# Reshaping a minibinder against CheX

The target was CheX, a chemotaxis protein from Treponema sp. The site was a largely helical surface with adjoining loops, where methionines and leucines lay beside acidic side chains.

Target sequence, possibly a single domain: MDVKVINPFLNATLNTFKQMFQIESNNKEPFVVDIKSGHQWEISGILGITGDYSGVVSVRLHKILAFKLLELSGLTDIPENEKLDMSQELVSEFTNIVSGNAVSSMPGINLTVSPPVTITGKDHVISWPKNYPVVGIPFSTPYGPYEVDVCFK

Starting minibinder, 84 residues: DPDALTEEEIEKIEEILDEVREFVSGIPESELTIKMINKKAHELLKPLGLLVLVFPSYQPNVVVAFVRKTGGSKKKMFLLNLYN

Co-folded model of the target and the binder:
């Protein structure tokens, strides 16, 4: 995977996370995701990218971090039965903003970002493009990890 | 559709978002955060049985608010122009 694609997503994620949640997150070394192994992520935001490259972007979190991010966004009085749905809305739009900022920082490369969706559940599955590596960018926060996964054809 | 916002509800939301804009106008740009906007919008919309999330946009003086009924799934997007 070309660093021209990975670094824009890495940088957009750091900047957007700080802007929305008023805390720092820190990236770890990117790695190739083993998509055939099970995973422990509970919420995934997902969107497609088309244009000069075609690909899929996903932002993956645990519920405990997502609920904390709602609080850090200024929403501290959410009904308990709404927290998961609002967390999905937050993660969906975070994925969209990160991808839009990443794409905008790639001069000479024309890409279009699709509307985001979210998936939840212990065993949820993402349909990645076949025969292309999925690169994961891990991030740490004071309230737990999250990960941005990208796959471009 | 009972989940969808009616025109009357949309007009009321727009009035409330104007109150949020007035609140923001009293805050210097260098101090304004998305958290402040979310808190104020949530404070004003929650008593009406509405949930809101506010996000930054690509335009520096514009934020996006998504509003829906509590328990509903049909949200509507509103644009807020700040510092006009």
């Amino acid at each position: 995977m070309d660093v021209k694609v990975i670094n824009p997503f890495l940088n957009a994620t750091l900047n957007t996370f700080k802007q929305m949640f008023q805390i720092e997150s820190n990236n770890k070394e990117p790695f190739v995701v083993d998509i055939k192994s099970g995973h422990q992520w509970e919420i995934s935001g997902i969107l497609g990218i088309t244009g000069d490259y075609s690909g899929v972007v996903s932002v993956r979190l645990h519920k405990i971090l997502a609920f904390k991010l709602l609080e850090l966004s200024g929403l501290t009085d959410i009904p308990e039965n709404e927290k998961l749905d609002m967390s999905q809305e937050l993660v969906s739009e975070f994925t969209n903003i990160v991808s839009g900022n990443a794409v905008s920082s790639m001069p000479g490369i024309n890409l279009t970002v699709s509307p985001p969706v979210t998936i939840t559940g212990k065993d949820h599955v993402i349909s990645w493009p076949k025969n292309y590596p999925v690169v994961g960018i891990p991030f740490s926060t004071p309230y737990g990890p999250y990960e941005v996964d990208v796959c471009f054809k | 559709d009972p989940d969808a916002l009616t025109e009357e509800e949309i007009e009321k939301i727009e009035e409330i978002l104007d109150e949020v804009r007035e609140f923001v106008s009293g805050i210097p740009e260098s101090e304004l955060t998305i958290k402040m906007i979310n808190k104020k919008a949530h404070e004003l919309l929650k008593p009406l049985g509405l949930l809101v999330l506010v996000f930054p946009s690509y335009q520096p003086n514009v934020v996006v608010a998504f509003v829906r009924k509590t328990g509903g799934s049909k949200k509507k997007m509103f644009l807020l122009n700040l510092y006009n």

Every structure and effect here was computed, with outcomes decided by a prediction model's rating of the interface rather than by an assay. Each step made replacements in the current lead, initially the starting minibinder, and was compared with it.

## 1. Positions 34, 35 and 68

We began with p.Ile34Glu and p.Lys35Tyr in the binder's second helix and p.Arg68Lys in its second strand, which gave a far poorer predicted binder. Glu34 packed on target Gln19, and Tyr35 added target Leu72 to its contacts. Lys68 kept arginine's salt bridge to target Glu82 but traded Glu89 for Asp85. These shifts offered no clear explanation, and the starting design stayed.

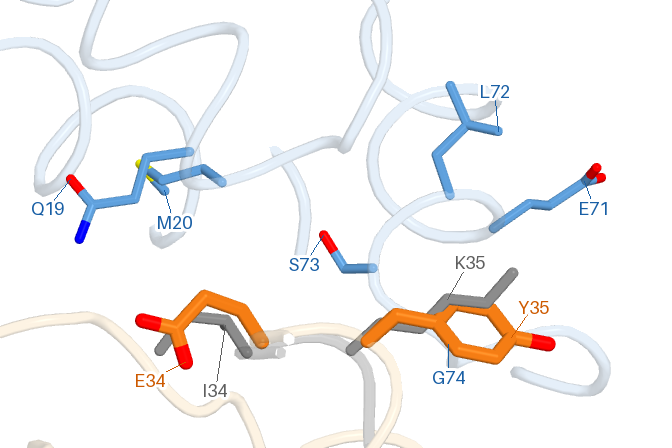
Binder p.Lys35Tyr and p.Ile34Glu near target Gln19, Leu72, Ser73 and Gly74, with old side chains gray, new ones orange and target residues blue. In every panel, a dashed line is a polar contact in that particular model; only those that persist from model to model count as bonds in the text.

## 2. Position 66

On its own, p.Phe66His in the second strand was expected to enhance affinity. Phenylalanine had packed on target Glu93; histidine kept that contact and also packed on and hydrogen-bonded to Glu89, although binder Arg68 lost its salt bridge there. A polar ring probably suited these carboxylates better. This became the current lead.

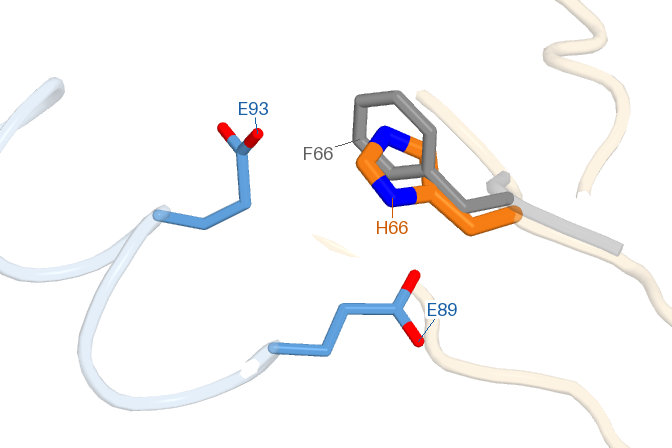
Binder p.Phe66His beside target Glu89 and Glu93.

## 3. Positions 56, 58 and 70

Combining p.Pro56Leu in the first strand with the loop replacements p.Tyr58Arg and p.Thr70Asn produced a poorer predicted binder. Leu56 lost proline's contact with target Ile97, and Asn70 only grazed target Glu82, where threonine had packed. Arg58's new hydrogen bond to target Ser104 apparently could not compensate.

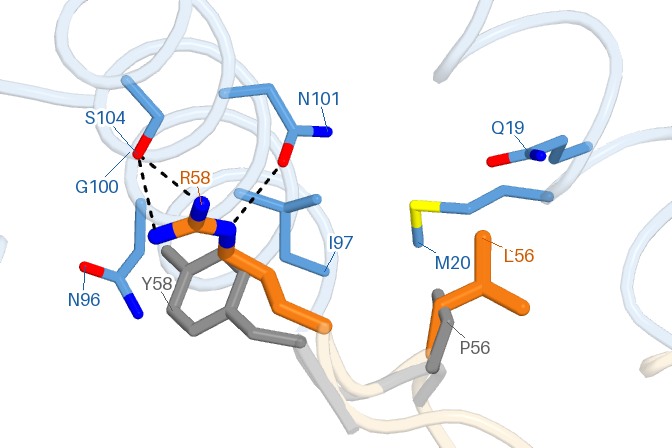
Binder p.Pro56Leu and p.Tyr58Arg near target Gln19, Met20, Ile97, Gly100 and Ser104.

## 4. Positions 56, 58 and 68

Next came p.Pro56Arg, p.Tyr58Lys and p.Arg68Gln, together expected to reduce affinity sharply. The complex could not be modelled reliably. Pro56 had rested on target Gln19, Met20 and Ile97, a mostly nonpolar spot that may have disfavored a charge, and glutamine could not reproduce Arg68's salt bridge to target Glu82.

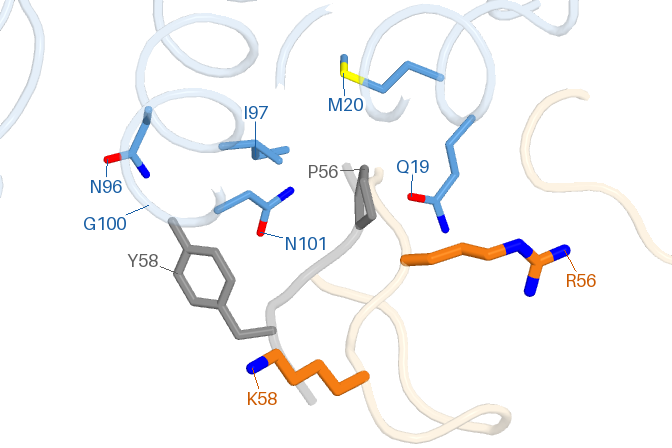
Binder p.Pro56Arg and p.Tyr58Lys near target Gln19, Met20, Ile97 and Asn101.

## 5. Positions 46, 55 and 58

With p.Lys46Arg in the second helix, p.Phe55Gln in the first strand and p.Tyr58Trp, the design was a much poorer predicted binder. Gln55 hydrogen-bonded to target Glu93 but gave up phenylalanine's packing on Met20 and Leu90. Arg46 lost lysine's bonds to target Asp77. Both losses plausibly outweighed Trp58's new packing on target Ile97 and Gly100.

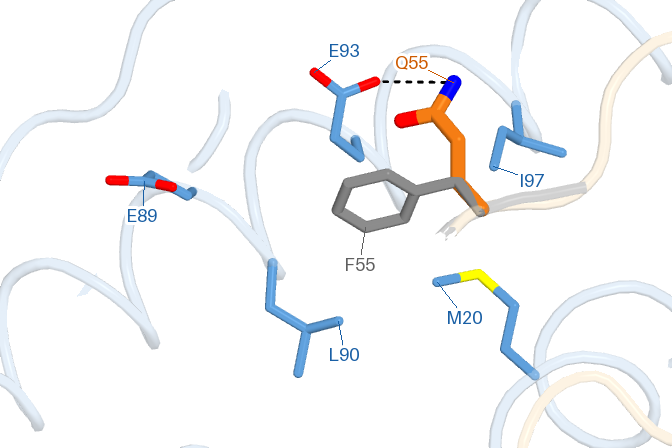
Binder p.Phe55Gln among target Met20, Leu90, Glu93 and Ile97.

## 6. Positions 35 and 68

The pair p.Lys35Ile and p.Arg68His made a better predicted binder. Lys35 had lain against target Ser73 and Gly74; isoleucine kept Ser73 and reached Phe21 and Gln22. His68 exchanged the salt bridge to target Glu82 for a hydrogen bond and packed on Met86. Added nonpolar contact may have helped at either position, and both replacements entered the current lead.

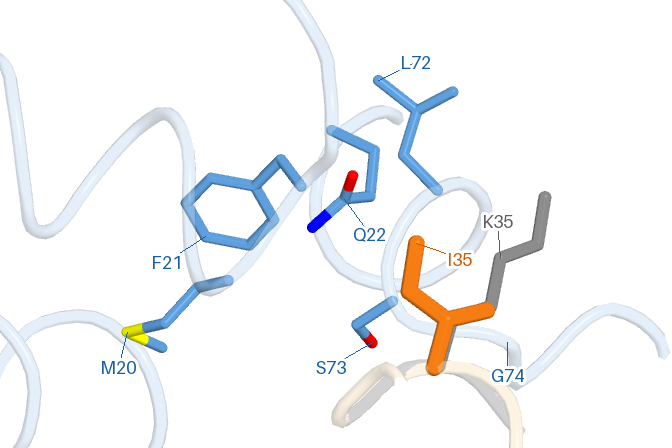
Binder p.Lys35Ile near target Phe21, Gln22, Ser73 and Gly74.

## 7. Position 55

The single replacement p.Phe55Trp was expected to reduce affinity greatly. Phenylalanine had touched target Met20, Glu89, Leu90, Glu93 and Ile97, whereas tryptophan kept only the glutamates. Neighboring binder Leu53 and Pro56 lost contacts too. The larger ring seemingly did not fit this hydrophobic patch.

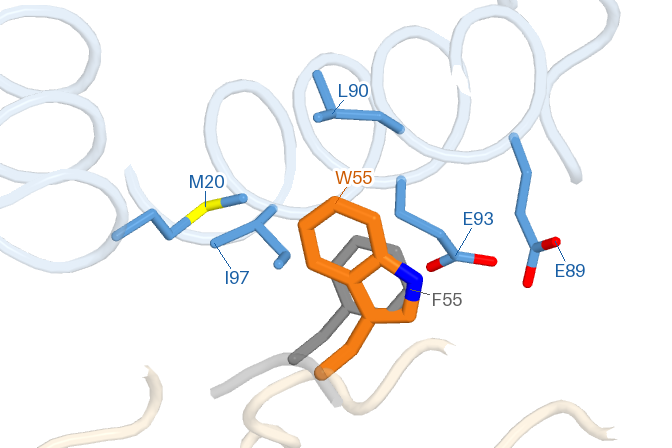
Binder p.Phe55Trp with target Met20, Glu89, Leu90, Glu93 and Ile97.

## 8. Positions 38, 39 and 46

Along the second helix, p.Asn38His, p.Lys39Asp and p.Lys46Asn yielded a far poorer predicted binder. No dependable binding arrangement emerged. Asn38 had hardly touched the target and Lys39 had rested on target Gly74, but Lys46 had held target Asp77 through a salt bridge and a backbone hydrogen bond. Losing that long, positive side chain was one possible cause.

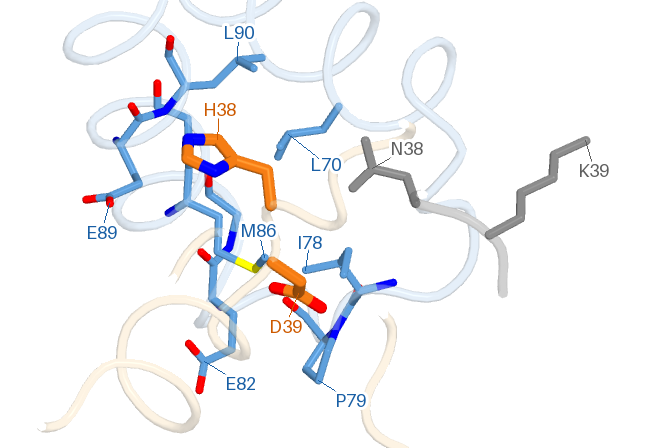
Binder p.Lys39Asp and p.Asn38His, laid onto the earlier design's pose, with target Leu70, Ile78, Glu82, Met86 and Leu90.

## 9. Positions 51 and 66

The strand replacements p.Leu51His and p.His66Asn were expected to reduce affinity substantially. His51 kept leucine's packing on target Met86 and hydrogen-bonded to Glu82, while binder His68 lost its own bond to that glutamate. Asn66 bonded to target Glu93 but surrendered the ring's packing and its bond to Glu89. The new hydrogen bonds thus seemed only to displace existing ones.

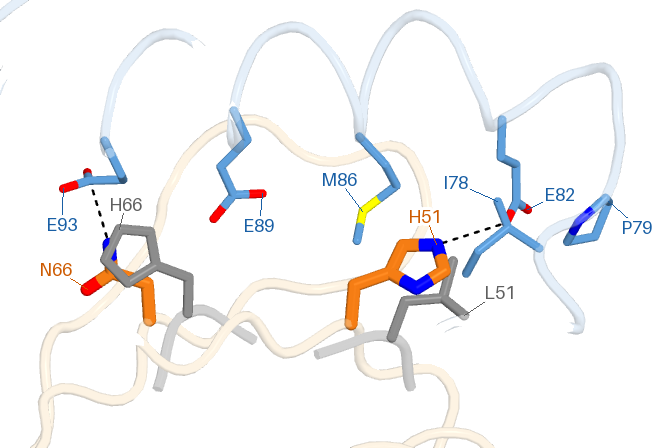
Binder p.Leu51His and p.His66Asn near target Glu82, Met86, Glu89 and Glu93.

## 10. Positions 38, 39 and 70

A much poorer predicted binder resulted from p.Asn38Ser, p.Lys39Thr and p.Thr70Arg. Ser38 gained a hydrogen bond to the backbone of target Ser73, and Arg70 a salt bridge to target Glu82. However, Thr39 only brushed target Gly74, and binder Lys46 lost its bond to the backbone of target Asp77. The helix may have sat less snugly.

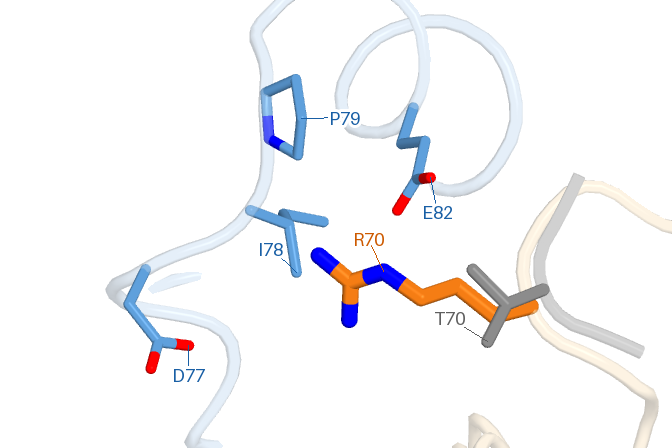
Binder p.Thr70Arg near target Asp77, Pro79 and Glu82.

## 11. Positions 53, 55 and 71

Together, p.Leu53Phe and p.Phe55Met in the first strand and p.Gly71Leu in a loop were expected to reduce affinity severely. The model found no convincing pose. Leu53 had nestled against target Leu70, Leu75 and Met86, beside binder Phe55, and Gly71's backbone had bonded to target Glu82. The new residues were all hydrophobic, suggesting that shape mattered too.

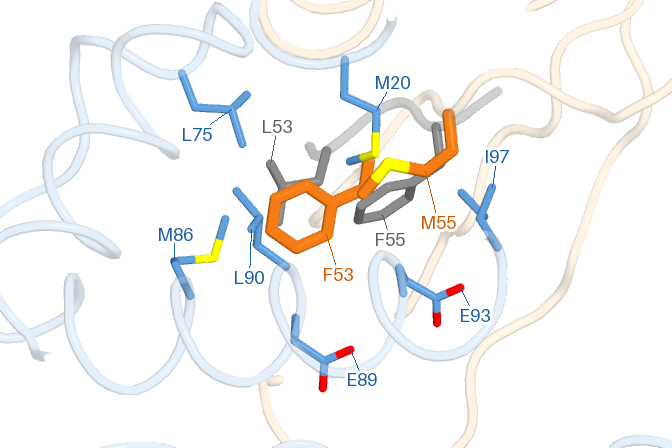
Binder p.Leu53Phe and p.Phe55Met near target Met20, Leu75, Met86, Leu90 and Ile97.

## 12. Positions 46, 51 and 55

The design carrying p.Lys46Glu, p.Leu51Tyr and p.Phe55His was a far poorer predicted binder. Its placement was too uncertain to read contacts from. Glu46 would have faced a like charge at target Asp77, Tyr51 added bulk by target Met86, and His55 brought polarity to the Met20 patch. Any of these could have contributed.

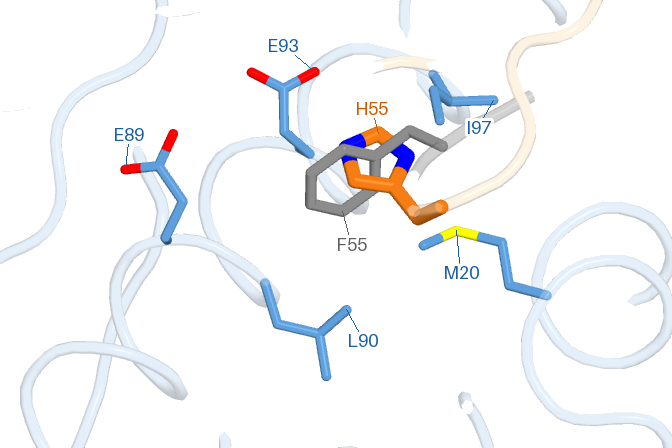
Binder p.Phe55His with target Met20, Leu90, Glu93 and Ile97.

## 13. Positions 39, 70 and 79

The combination of p.Lys39Glu, p.Thr70Ile and, in the third strand, p.Leu79Pro was expected to enhance affinity. Glu39 packed on target Gly74 as lysine had, Ile70 stayed marginal, and neither residue at binder position 79 made steady contact. Elsewhere, binder Asn38 gained packing on target Leu75, and binder Leu51 on target Pro79. The benefit may have been indirect, with no single replacement identifiable as its source. All three joined the current lead.

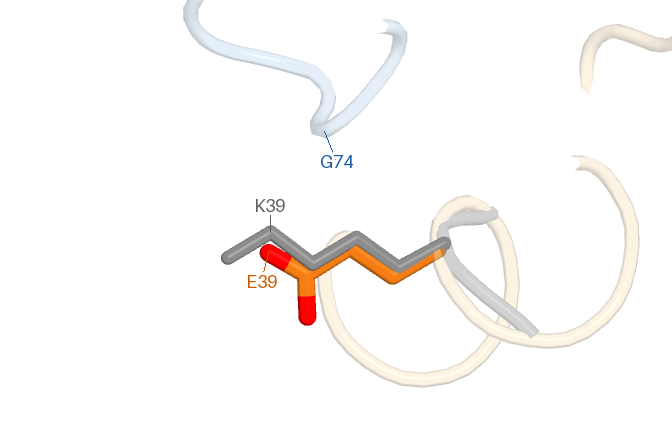
Binder p.Lys39Glu beside target Gly74.

## 14. Positions 52, 53 and 56

In the first strand, p.Val52Trp, p.Leu53Tyr and p.Pro56Arg gave a much poorer predicted binder. No trustworthy complex was obtained. Val52 had been peripheral, but Leu53 had fitted among target Leu70, Leu75, Met86 and Leu90, where large rings may have caused crowding. Arg56 again put a charge where proline had met target Met20 and Ile97.

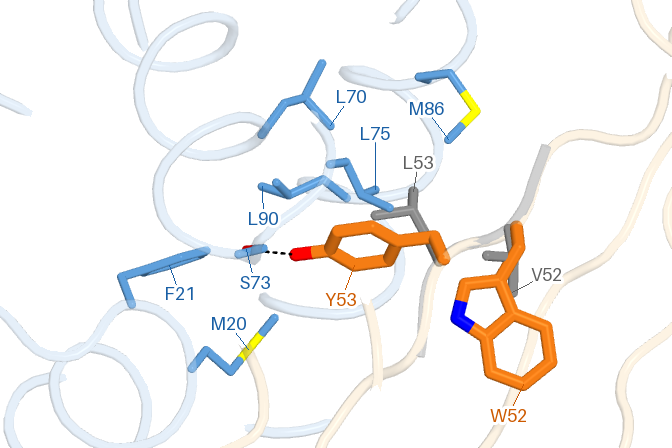
Binder p.Leu53Tyr and p.Val52Trp near target Leu70, Leu75, Met86 and Leu90.

## 15. Positions 38 and 51

Though conservative, p.Asn38Gln and p.Leu51Ile were expected to reduce affinity. Gln38 packed on target Ser73 instead of Leu75, and Ile51 kept target Glu82 and Met86 but lost Pro79. Binder His42 and Lys46 traded bonds to the target loop's backbone for other interactions with its Asp77. Side-chain length and branching apparently mattered here.

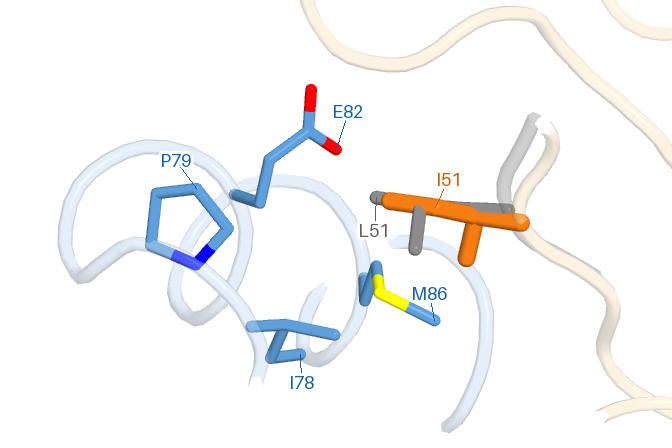
Binder p.Leu51Ile near target Pro79, Glu82 and Met86.

## 16. Positions 51 and 71

Introducing p.Leu51Gln and p.Gly71Arg made a poorer predicted binder. Gln51 retained only target Met86, losing Pro79 and Glu82. Arg71 lost glycine's backbone hydrogen bond to target Glu82 and formed no salt bridge in return. Both changes probably loosened this edge of the interface.

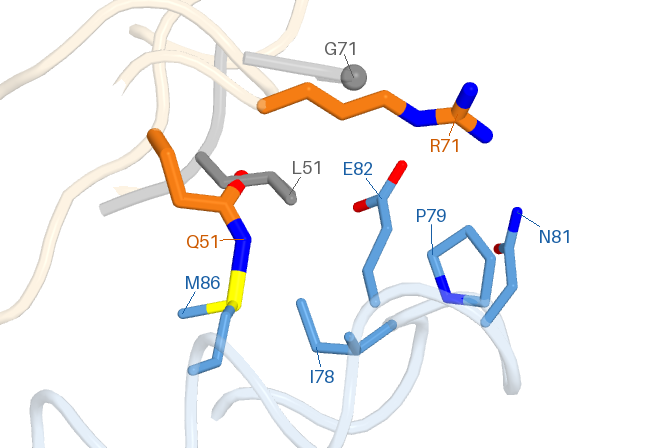
Binder p.Leu51Gln and p.Gly71Arg near target Pro79, Asn81, Glu82 and Met86.

## What the predictions favored

The best design came from step 13 and carried p.Lys35Ile, p.Lys39Glu, p.Phe66His, p.Arg68His, p.Thr70Ile and p.Leu79Pro. It was a far better predicted binder than the start, with a confidently modelled interface.

Final sequence: DPDALTEEEIEKIEEILDEVREFVSGIPESELTIIMINEKAHELLKPLGLLVLVFPSYQPNVVVAHVHKIGGSKKKMFPLNLYN

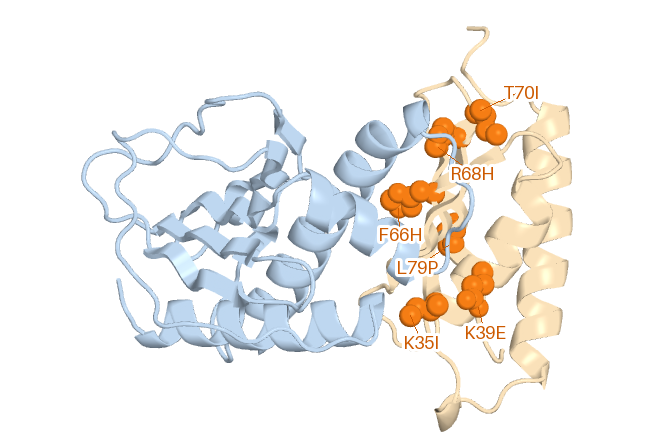
The final complex, with the target pale blue, the binder pale orange and side chains differing from the start as orange spheres.

The predictions favored closely fitting nonpolar side chains on the binder's first strand: Leu51 against target Pro79 and Met86, Leu53 among the target's leucines, and Phe55 and Pro56 over target Met20 and Ile97. On the second helix, they favored a nonpolar Ile35 by target Phe21, with Asn38, His42 and a positive Lys46 along the target loop from Leu75 to Asp77.

Facing target Glu89 and Glu82, they favored histidines at binder positions 66 and 68, able both to pack and to hydrogen-bond. Binder Gly71 added a backbone bond to Glu82, and binder Lys75 supplied salt bridges to target Asp85 and Glu89.

They disfavored bulkier or polar residues in the hydrophobic strand, replacing Lys46 or Gly71, and gaining polar bonds at the expense of packing. Only p.Phe66His and p.Phe55Trp were tried alone, so the other preferences remained inferences from combined replacements.